# Fitting a nanobody to a bacterial DUF4258 protein

The site on this bacterial DUF4258 domain-containing protein poses a problem of mixed chemistry. Aliphatic side chains on its strands lie among histidines, arginines and acidic residues, so a binder has to cover nonpolar surface while compensating the polar groups it takes away from water. All structures and outcomes here are computed by a prediction model, not measured, and real binding may differ.

Target sequence: MKWAVIFHPHAQMRMRERGAEEDEVRATIEQGEQFPATYGRTGFRRNFSFGRHRRGSFYETKQVEAYAEPQGEDWLVVTVVTRFF

Starting nanobody: QVQLQESGGGLVQAGGSLRLSCAASGNLSNLVFMGWYRQAPGKEREFVASITRGGGIEYADSVKGRFTISRDNAKNTVYLQMNSLKPEDTAVYYCAVYLLIPGRRGDLTDYWGQGTQVTVSS

Modelled complex:
Amino acid sequence: MKWAVIFHPHAQMRMRERGAEEDEVRATIEQGEQFPATYGRTGFRRNFSFGRHRRGSFYETKQVEAYAEPQGEDWLVVTVVTRFF
Amino acid sequence: QVQLQESGGGLVQAGGSLRLSCAASGNLSNLVFMGWYRQAPGKEREFVASITRGGGIEYADSVKGRFTISRDNAKNTVYLQMNSLKPEDTAVYYCAVYLLIPGRRGDLTDYWGQGTQVTVSS
């Protein structure tokens, strides 16, 4: 394996609150659009088919954004944002 | 092994300030981040603030704008400046470090101090 994704415990709490799974965050980092963020962080963004109800509303798409810092050759995820539409 | 020593706790009136310190010793070559957590009586331990090896900082929403984390790399010491303290900040404050586990890529292990009491009176 070339690199790993490390989760800050605070990021894991945010993922649970916001409905992001670890596999989705990994896929977002591996296959998503990369963009620069502040403080030397890198943003990653990817859309996923959802097609389900969440909190009483139906959404076709879940977008995952992960913000990570380099950790050697690996990525440390420090926060996660989700959007449903 | 890693040892952590917190200091700086105490009793303070609401609106006051305290500065916590945490000195880390031992083998920190696999350090990922250092941080502060707190636990009030009858509640679960909660995240307060962290600083990564590269200097990235995260805060819990409840302390953002009032608390500042910083690190002295020469002393392996992390600080928490706590301003505008409120009674709900009353808790035992714990220093923690998170390290990579050799041979278990992507997994973290953690070490904790014994905690320092912060009490904020009305």

Numbering is sequential along each chain, with no antibody scheme. Each step mutates the parent, the best nanobody so far, and is compared with it.

## 1. V32S

V32S, in CDR1, outperforms the starting design in silico and becomes the parent. Valine rests against target Q71 and L76, whereas serine hydrogen-bonds to Q71 through both side chain and backbone, suggesting that a small polar partner suits this amide.

Nearby, binder F33 meets target L76, binder R53 meets target Q71, and the backbone of binder G54 bonds to target E69. Binder Y98 and L100 loosen from target P9 and I6, respectively.

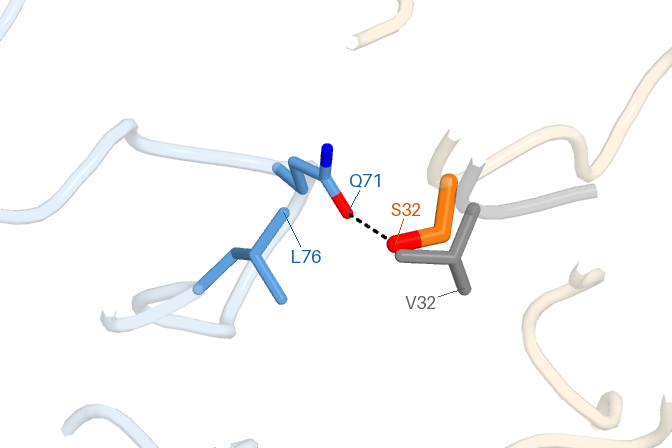
V32S beside target Q71 and L76, with the old side chain gray, the new one orange and target residues blue. Here and below, any dashes link polar atoms that lie close in one sampled model; only those that persist from model to model count as bonds in the text.

## 2. E58Q+R105H

E58Q+R105H ranks far lower than the parent. In the parent, E58 in CDR2 forms a salt bridge with target R41 and lies against H10 and V78, while R105 in CDR3 pairs with target E73 and bonds to the backbones of K2 and E73. The variant cannot be placed reliably. Lost charge pairing is a plausible cause, but the two mutations cannot be separated.

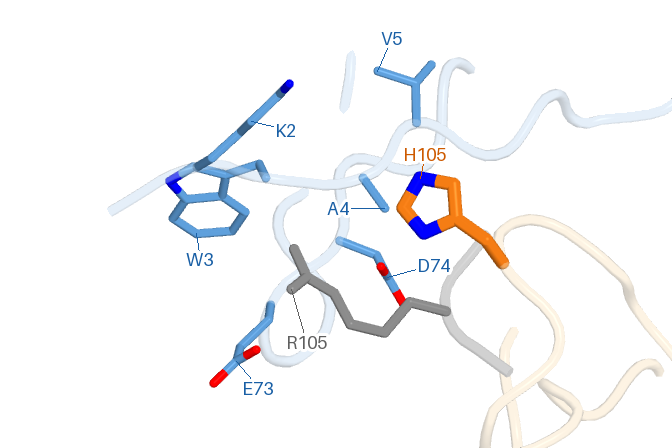
R105H overlaid on the parent's pose, near target K2, E73 and D74.

## 3. F33N+L108M

F33N+L108M is predicted to be very harmful. The parent's F33 ring, in CDR1, covers target H8, P9 and L76, and L108 in CDR3 lies against target I6. The variant's binding geometry is uncertain. A small amide would probably replace that broad aromatic surface poorly, although the more flexible methionine may also contribute.

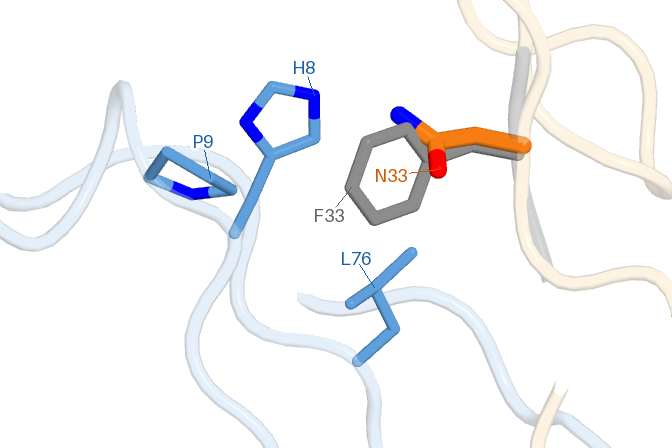
F33N superimposed on the parent's pose, with target H8, P9 and L76.

## 4. F33T+R105I

F33T+R105I underperforms badly in silico. Threonine is too short to reproduce the ring's reach over target H8, P9 and L76, and isoleucine's side chain cannot bond to the target K2 backbone or pair with E73. Either loss could matter, but with no dependable model of the new complex, this is inference from the parent.

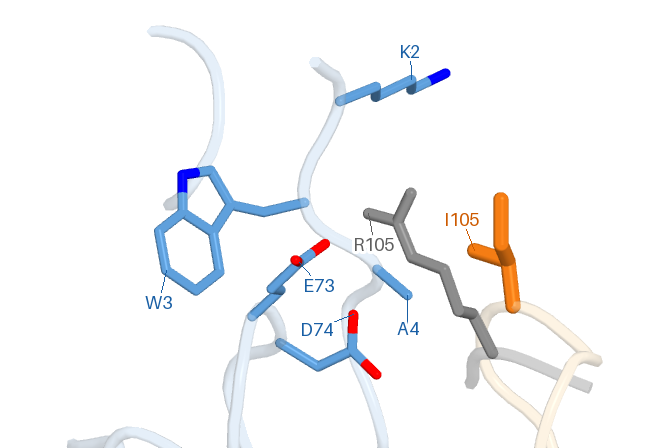
R105I with target K2, W3, A4, E73 and D74.

## 5. E58D+L100F

The predicted effect of E58D+L100F is negative. Aspartate keeps the charge that pairs with target R41 but shortens the side chain lying along H10 and V78. In CDR3, phenylalanine adds bulk where leucine only grazes target I6, Q71 and D74. The new arrangement is unresolved, so neither mutation can be singled out.

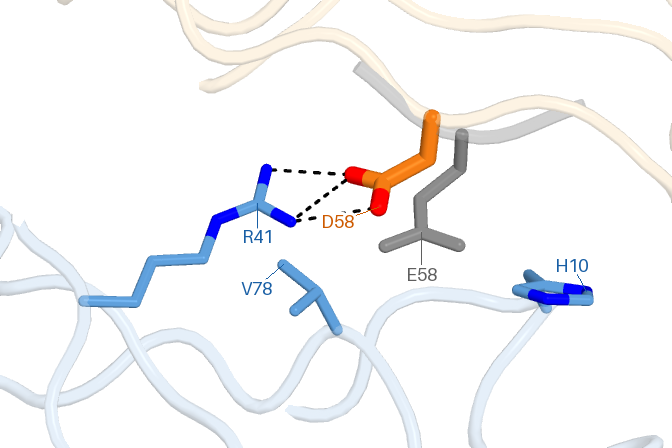
E58D beside target H10, R41 and V78.

## 6. E58Y+Y98F

E58Y+Y98F is predicted to destabilize the complex greatly. Binder position 58 trades its acid for a large ring, which may fit poorly among target H10, R41 and V78. Y98 in CDR3 only brushes target P9, though its hydroxyl could matter within the nanobody. No trustworthy pose emerges to distinguish these possibilities.

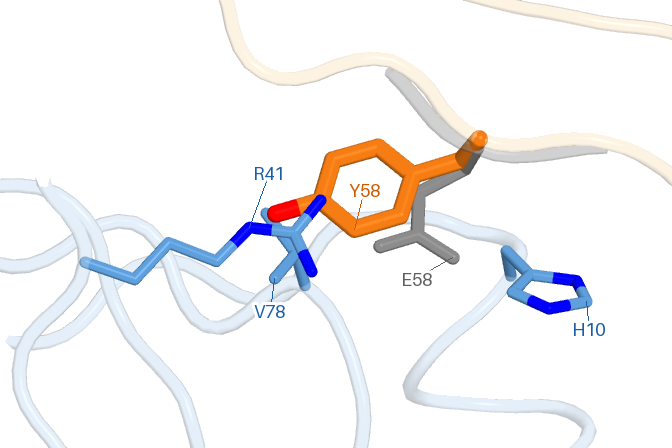
E58Y laid over the parent's pose, with target H10, R41 and V78.

## 7. G56L+L100R

G56L+L100R ranks higher, and both mutations are carried forward. Neither original residue makes much contact. Leucine 56 in CDR2 now reaches target Y39, R41 and V78, while binder R100 forms a salt bridge with target D74, lies along Q71 and bonds to its backbone.

Added nonpolar burial and charge complementarity could each contribute. The gain comes even though binder E58 loses its bridge to target R41, binder R53 eases off Q71, and binder R105 loses its bond to the target E73 backbone.

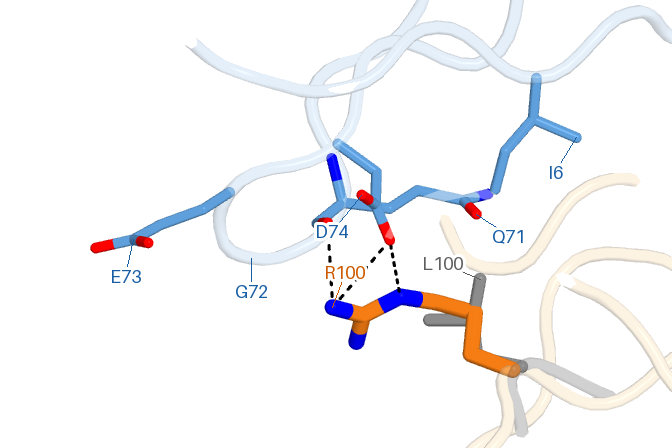
L100R with target I6, Q71, G72, E73 and D74.

## 8. R53P

R53P, in CDR2, is predicted to be harmful. Arginine and proline both merely skim target E69 and Q71, so direct contacts explain little. Proline's constrained backbone may reshape the loop: neighboring G54 loses its hydrogen bond to target E69, and binder T52 shifts its packing from target L76 to E69. Binder R100 also loses its bond to the target Q71 backbone.

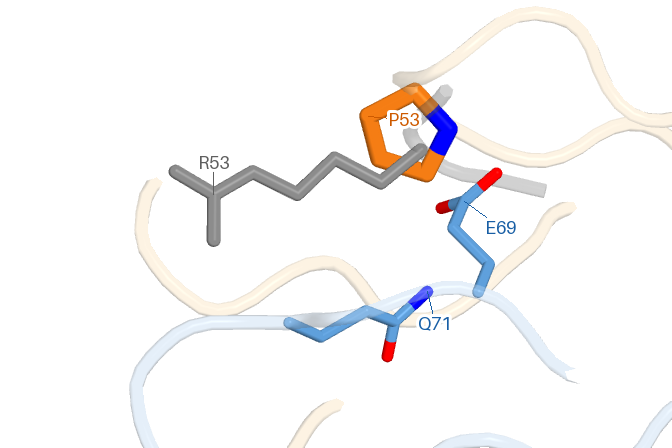
R53P next to target E69 and Q71.

## 9. R105K+G106I

R105K+G106I underperforms the parent in silico. Lysine keeps the positive charge but finds no stable partner, giving up target E73 and the K2 backbone. Binder G106 bonds through its backbone to target D74 in the parent, whereas isoleucine only grazes target V5, I6 and R26. This part of CDR3 may depend on arginine's branched hydrogen-bonding group, glycine's flexibility, or both.

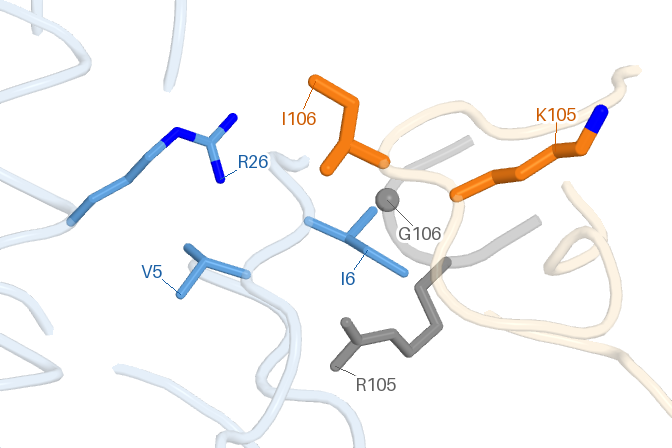
R105K+G106I near target V5, I6 and R26, with the parent overlaid on the new pose.

## 10. S50D+G106Y

S50D+G106Y has a strongly negative predicted effect. Aspartate 50 in CDR2 hydrogen-bonds to target H8, as serine does, while tyrosine 106 leans on target R26 and loses the backbone bond to D74. In the binder framework, F47 releases target H8 and D61 loses its salt bridge to target R14. The disturbance appears widespread, and either mutation could drive it.

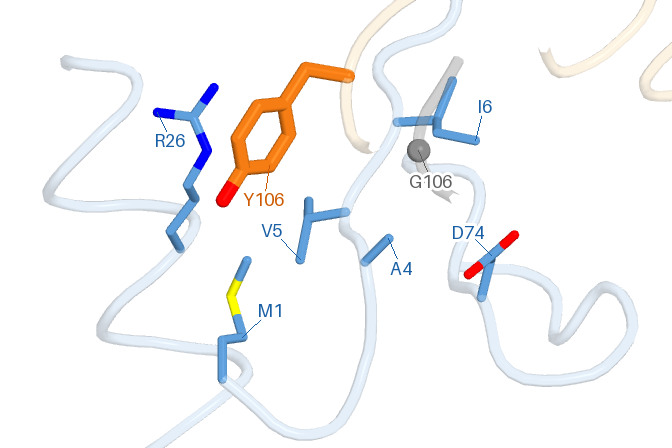
G106Y with target residues including I6, R26 and D74.

## 11. G106N

G106N alone ranks lower. Asparagine contacts and hydrogen-bonds to target R26, but the backbone bond to target D74 disappears, and binder R100 loses its hold on target Q71. Isoleucine, tyrosine and asparagine variants all lack the D74 bond, suggesting that glycine permits a loop shape that these side chains disfavor.

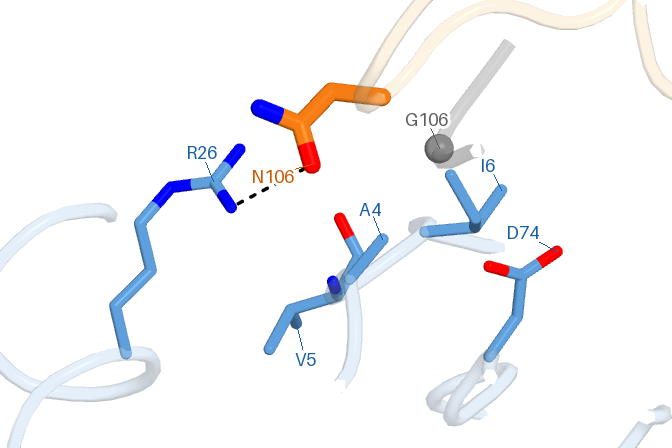
G106N among target A4, V5, I6, R26 and D74.

## 12. R105Y

R105Y is predicted to destabilize the complex severely. Tyrosine lies against target R26 and hydrogen-bonds to it, abandoning arginine's links to target E73 and the K2 backbone. Binder G106 also loses target D74. As with G106N, contact with target R26 seems poor compensation for leaving the acidic loop.

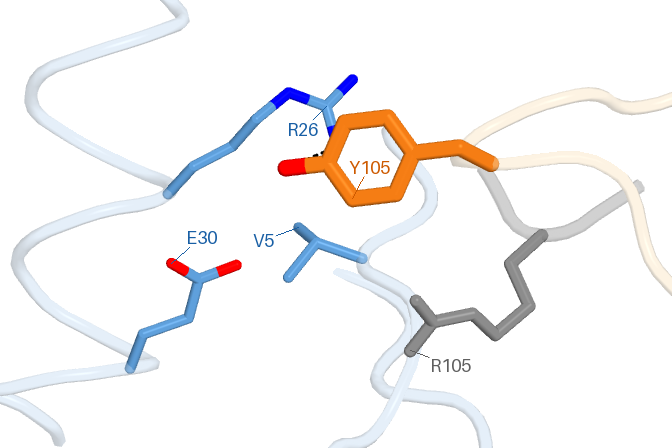
R105Y near target V5, R26 and E30, with the parent superimposed on the new pose.

## 13. R105D

R105D underperforms in silico. Aspartate makes only glancing contact with target A4, losing K2 and E73, while binder R100 and G106 lose their hydrogen bonds to target Q71 and D74. Repulsion from the acidic loop is plausible, but neutral tyrosine fares worse, so the missing arginine interactions are the likelier common cause.

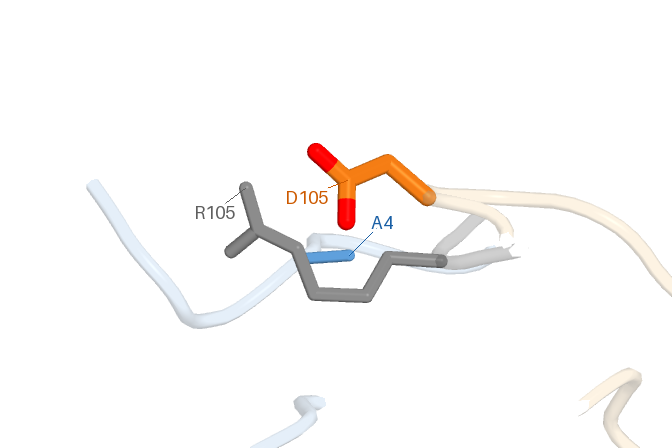
R105D beside target A4, with the parent laid over the new pose.

## 14. S32V

The reversion S32V ranks far lower. Valine keeps the backbone hydrogen bond to target Q71 and nestles against Q71 and L76, but cannot supply serine's side-chain bond. Packing also drops away between binder F33 and target L76, and between binder R100 and target Q71. Together with step 1, this suggests that serine's hydroxyl and small size help its neighbors settle.

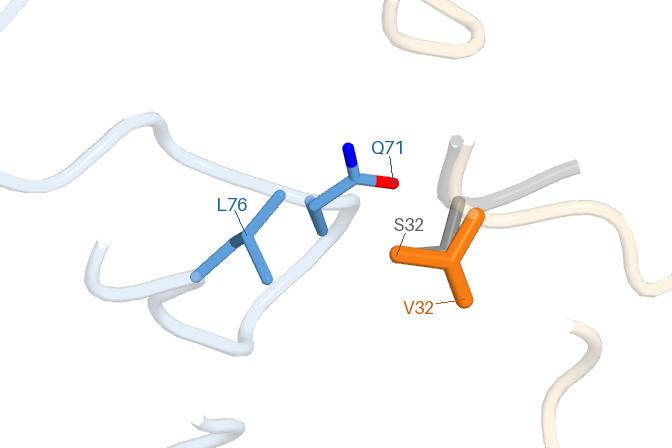
S32V with target Q71 and L76.

## 15. E58I+P102E

E58I+P102E is predicted to be helpful, and this variant becomes the parent. Isoleucine 58 gives up glutamate's hydrogen bond to target H10, retains packing against H10 and V78, and adds H8. The salt bridge to target R41 is already absent in the parent, so removing the acid may cost little.

Binder R53 regains target Q71, and binder K64 no longer sits near the like-charged target R14. Position 102 in CDR3 has no persistent contact before or after. The contacts point toward isoleucine, but an indirect contribution from P102E remains possible.

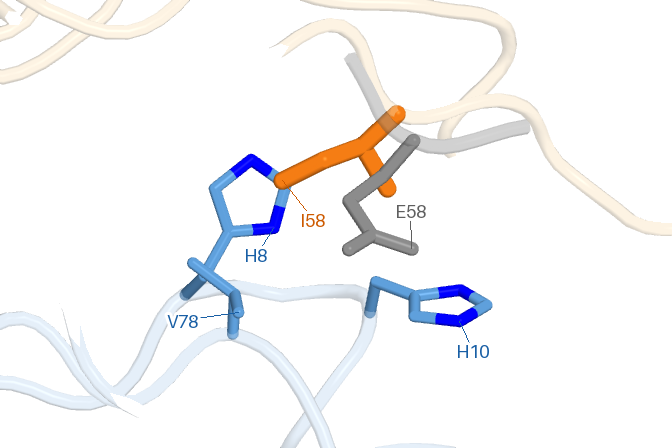
E58I with target H8, H10 and V78.

## 16. G54Y+R100Q

G54Y+R100Q underperforms by a wide margin in silico. Tyrosine adds bulk where the parent's CDR2 backbone bonds to target E69, and glutamine removes the charge that pairs with target D74. Crowding or the missing salt bridge could be responsible, but the variant's placement is too uncertain to tell.

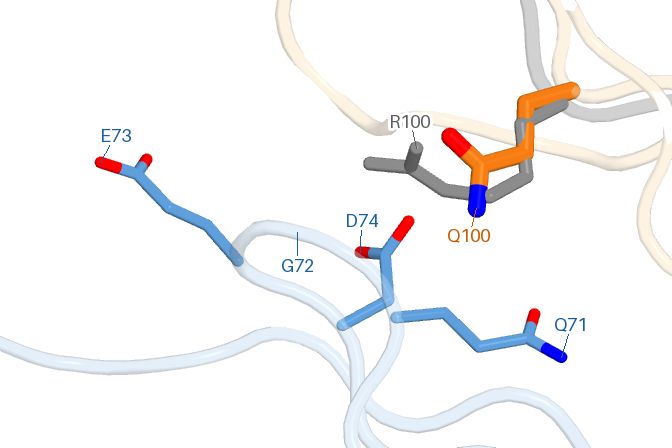
R100Q overlaid on the parent's pose, beside target Q71, G72, E73 and D74.

## 17. S32D+G54I

S32D+G54I is predicted to be highly harmful. Aspartate puts a charge where serine bonds to target Q71, and branched isoleucine may restrict the backbone that meets target E69. No reliable pose is available. This step and the previous one both replace binder G54, which hints that glycine matters, although neither isolates it.

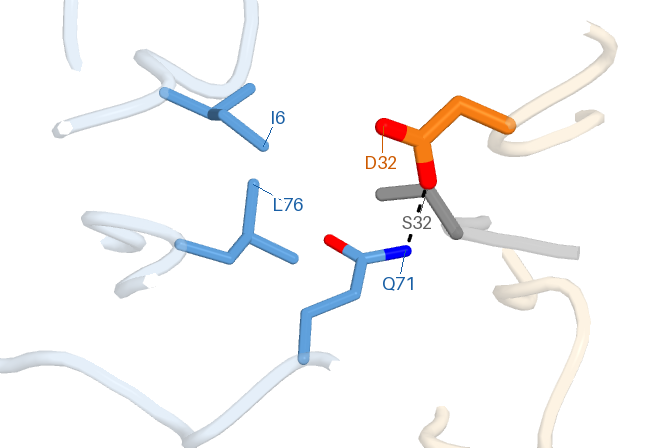
S32D near target I6, Q71 and L76.

## What the predictions favor

The best design is V32S+G56L+E58I+L100R+P102E, accumulated in steps 1, 7 and 15. It ranks far higher than the start, and its interface is predicted with confidence.

Final sequence: QVQLQESGGGLVQAGGSLRLSCAASGNLSNLSFMGWYRQAPGKEREFVASITRGGLIIYADSVKGRFTISRDNAKNTVYLQMNSLKPEDTAVYYCAVYLRIEGRRGDLTDYWGQGTQVTVSS

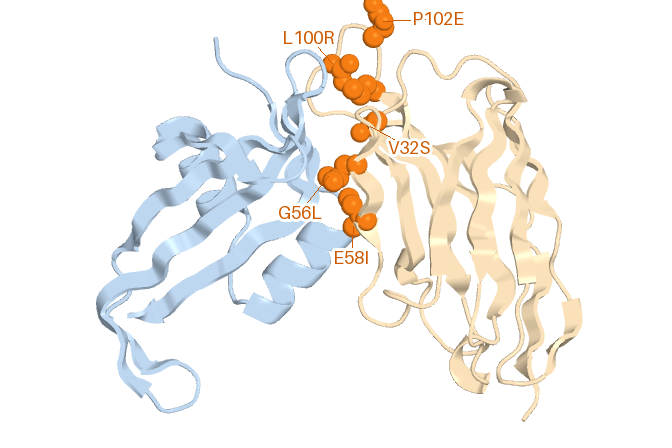
The final complex, with the target pale blue, the binder pale orange and side chains that differ from the start as orange spheres.

The predictions favor nonpolar cover over the target's strands and the adjoining helix. Binder F33 spans target H8, P9 and L76; binder L56 and I58 share target V78; and binder L108 covers target I6. Around them, binder F47 and S50 engage target H8, and binder D61 pairs with target R14, though it lies close to the acidic E17. These assignments rest on modelled contacts and, at most, paired mutations.

The target's stretch from E69 to D74 calls for polar partners. On the binder, that means serine at 32 for Q71, T52 and the G54 backbone for E69, and arginines at 100 and 105 for D74 and E73, with glycine at 106 letting the backbone reach D74. Single mutations support S32, R105 and G106 most directly.

The predictions argue against valine at 32, proline at 53, and replacing R105 or G106, even when the replacement finds a new hydrogen bond to target R26. With less certainty, they also disfavor shrinking F33 or adding bulk at 54. A mutation's new contacts have to be weighed against those its neighbors lose.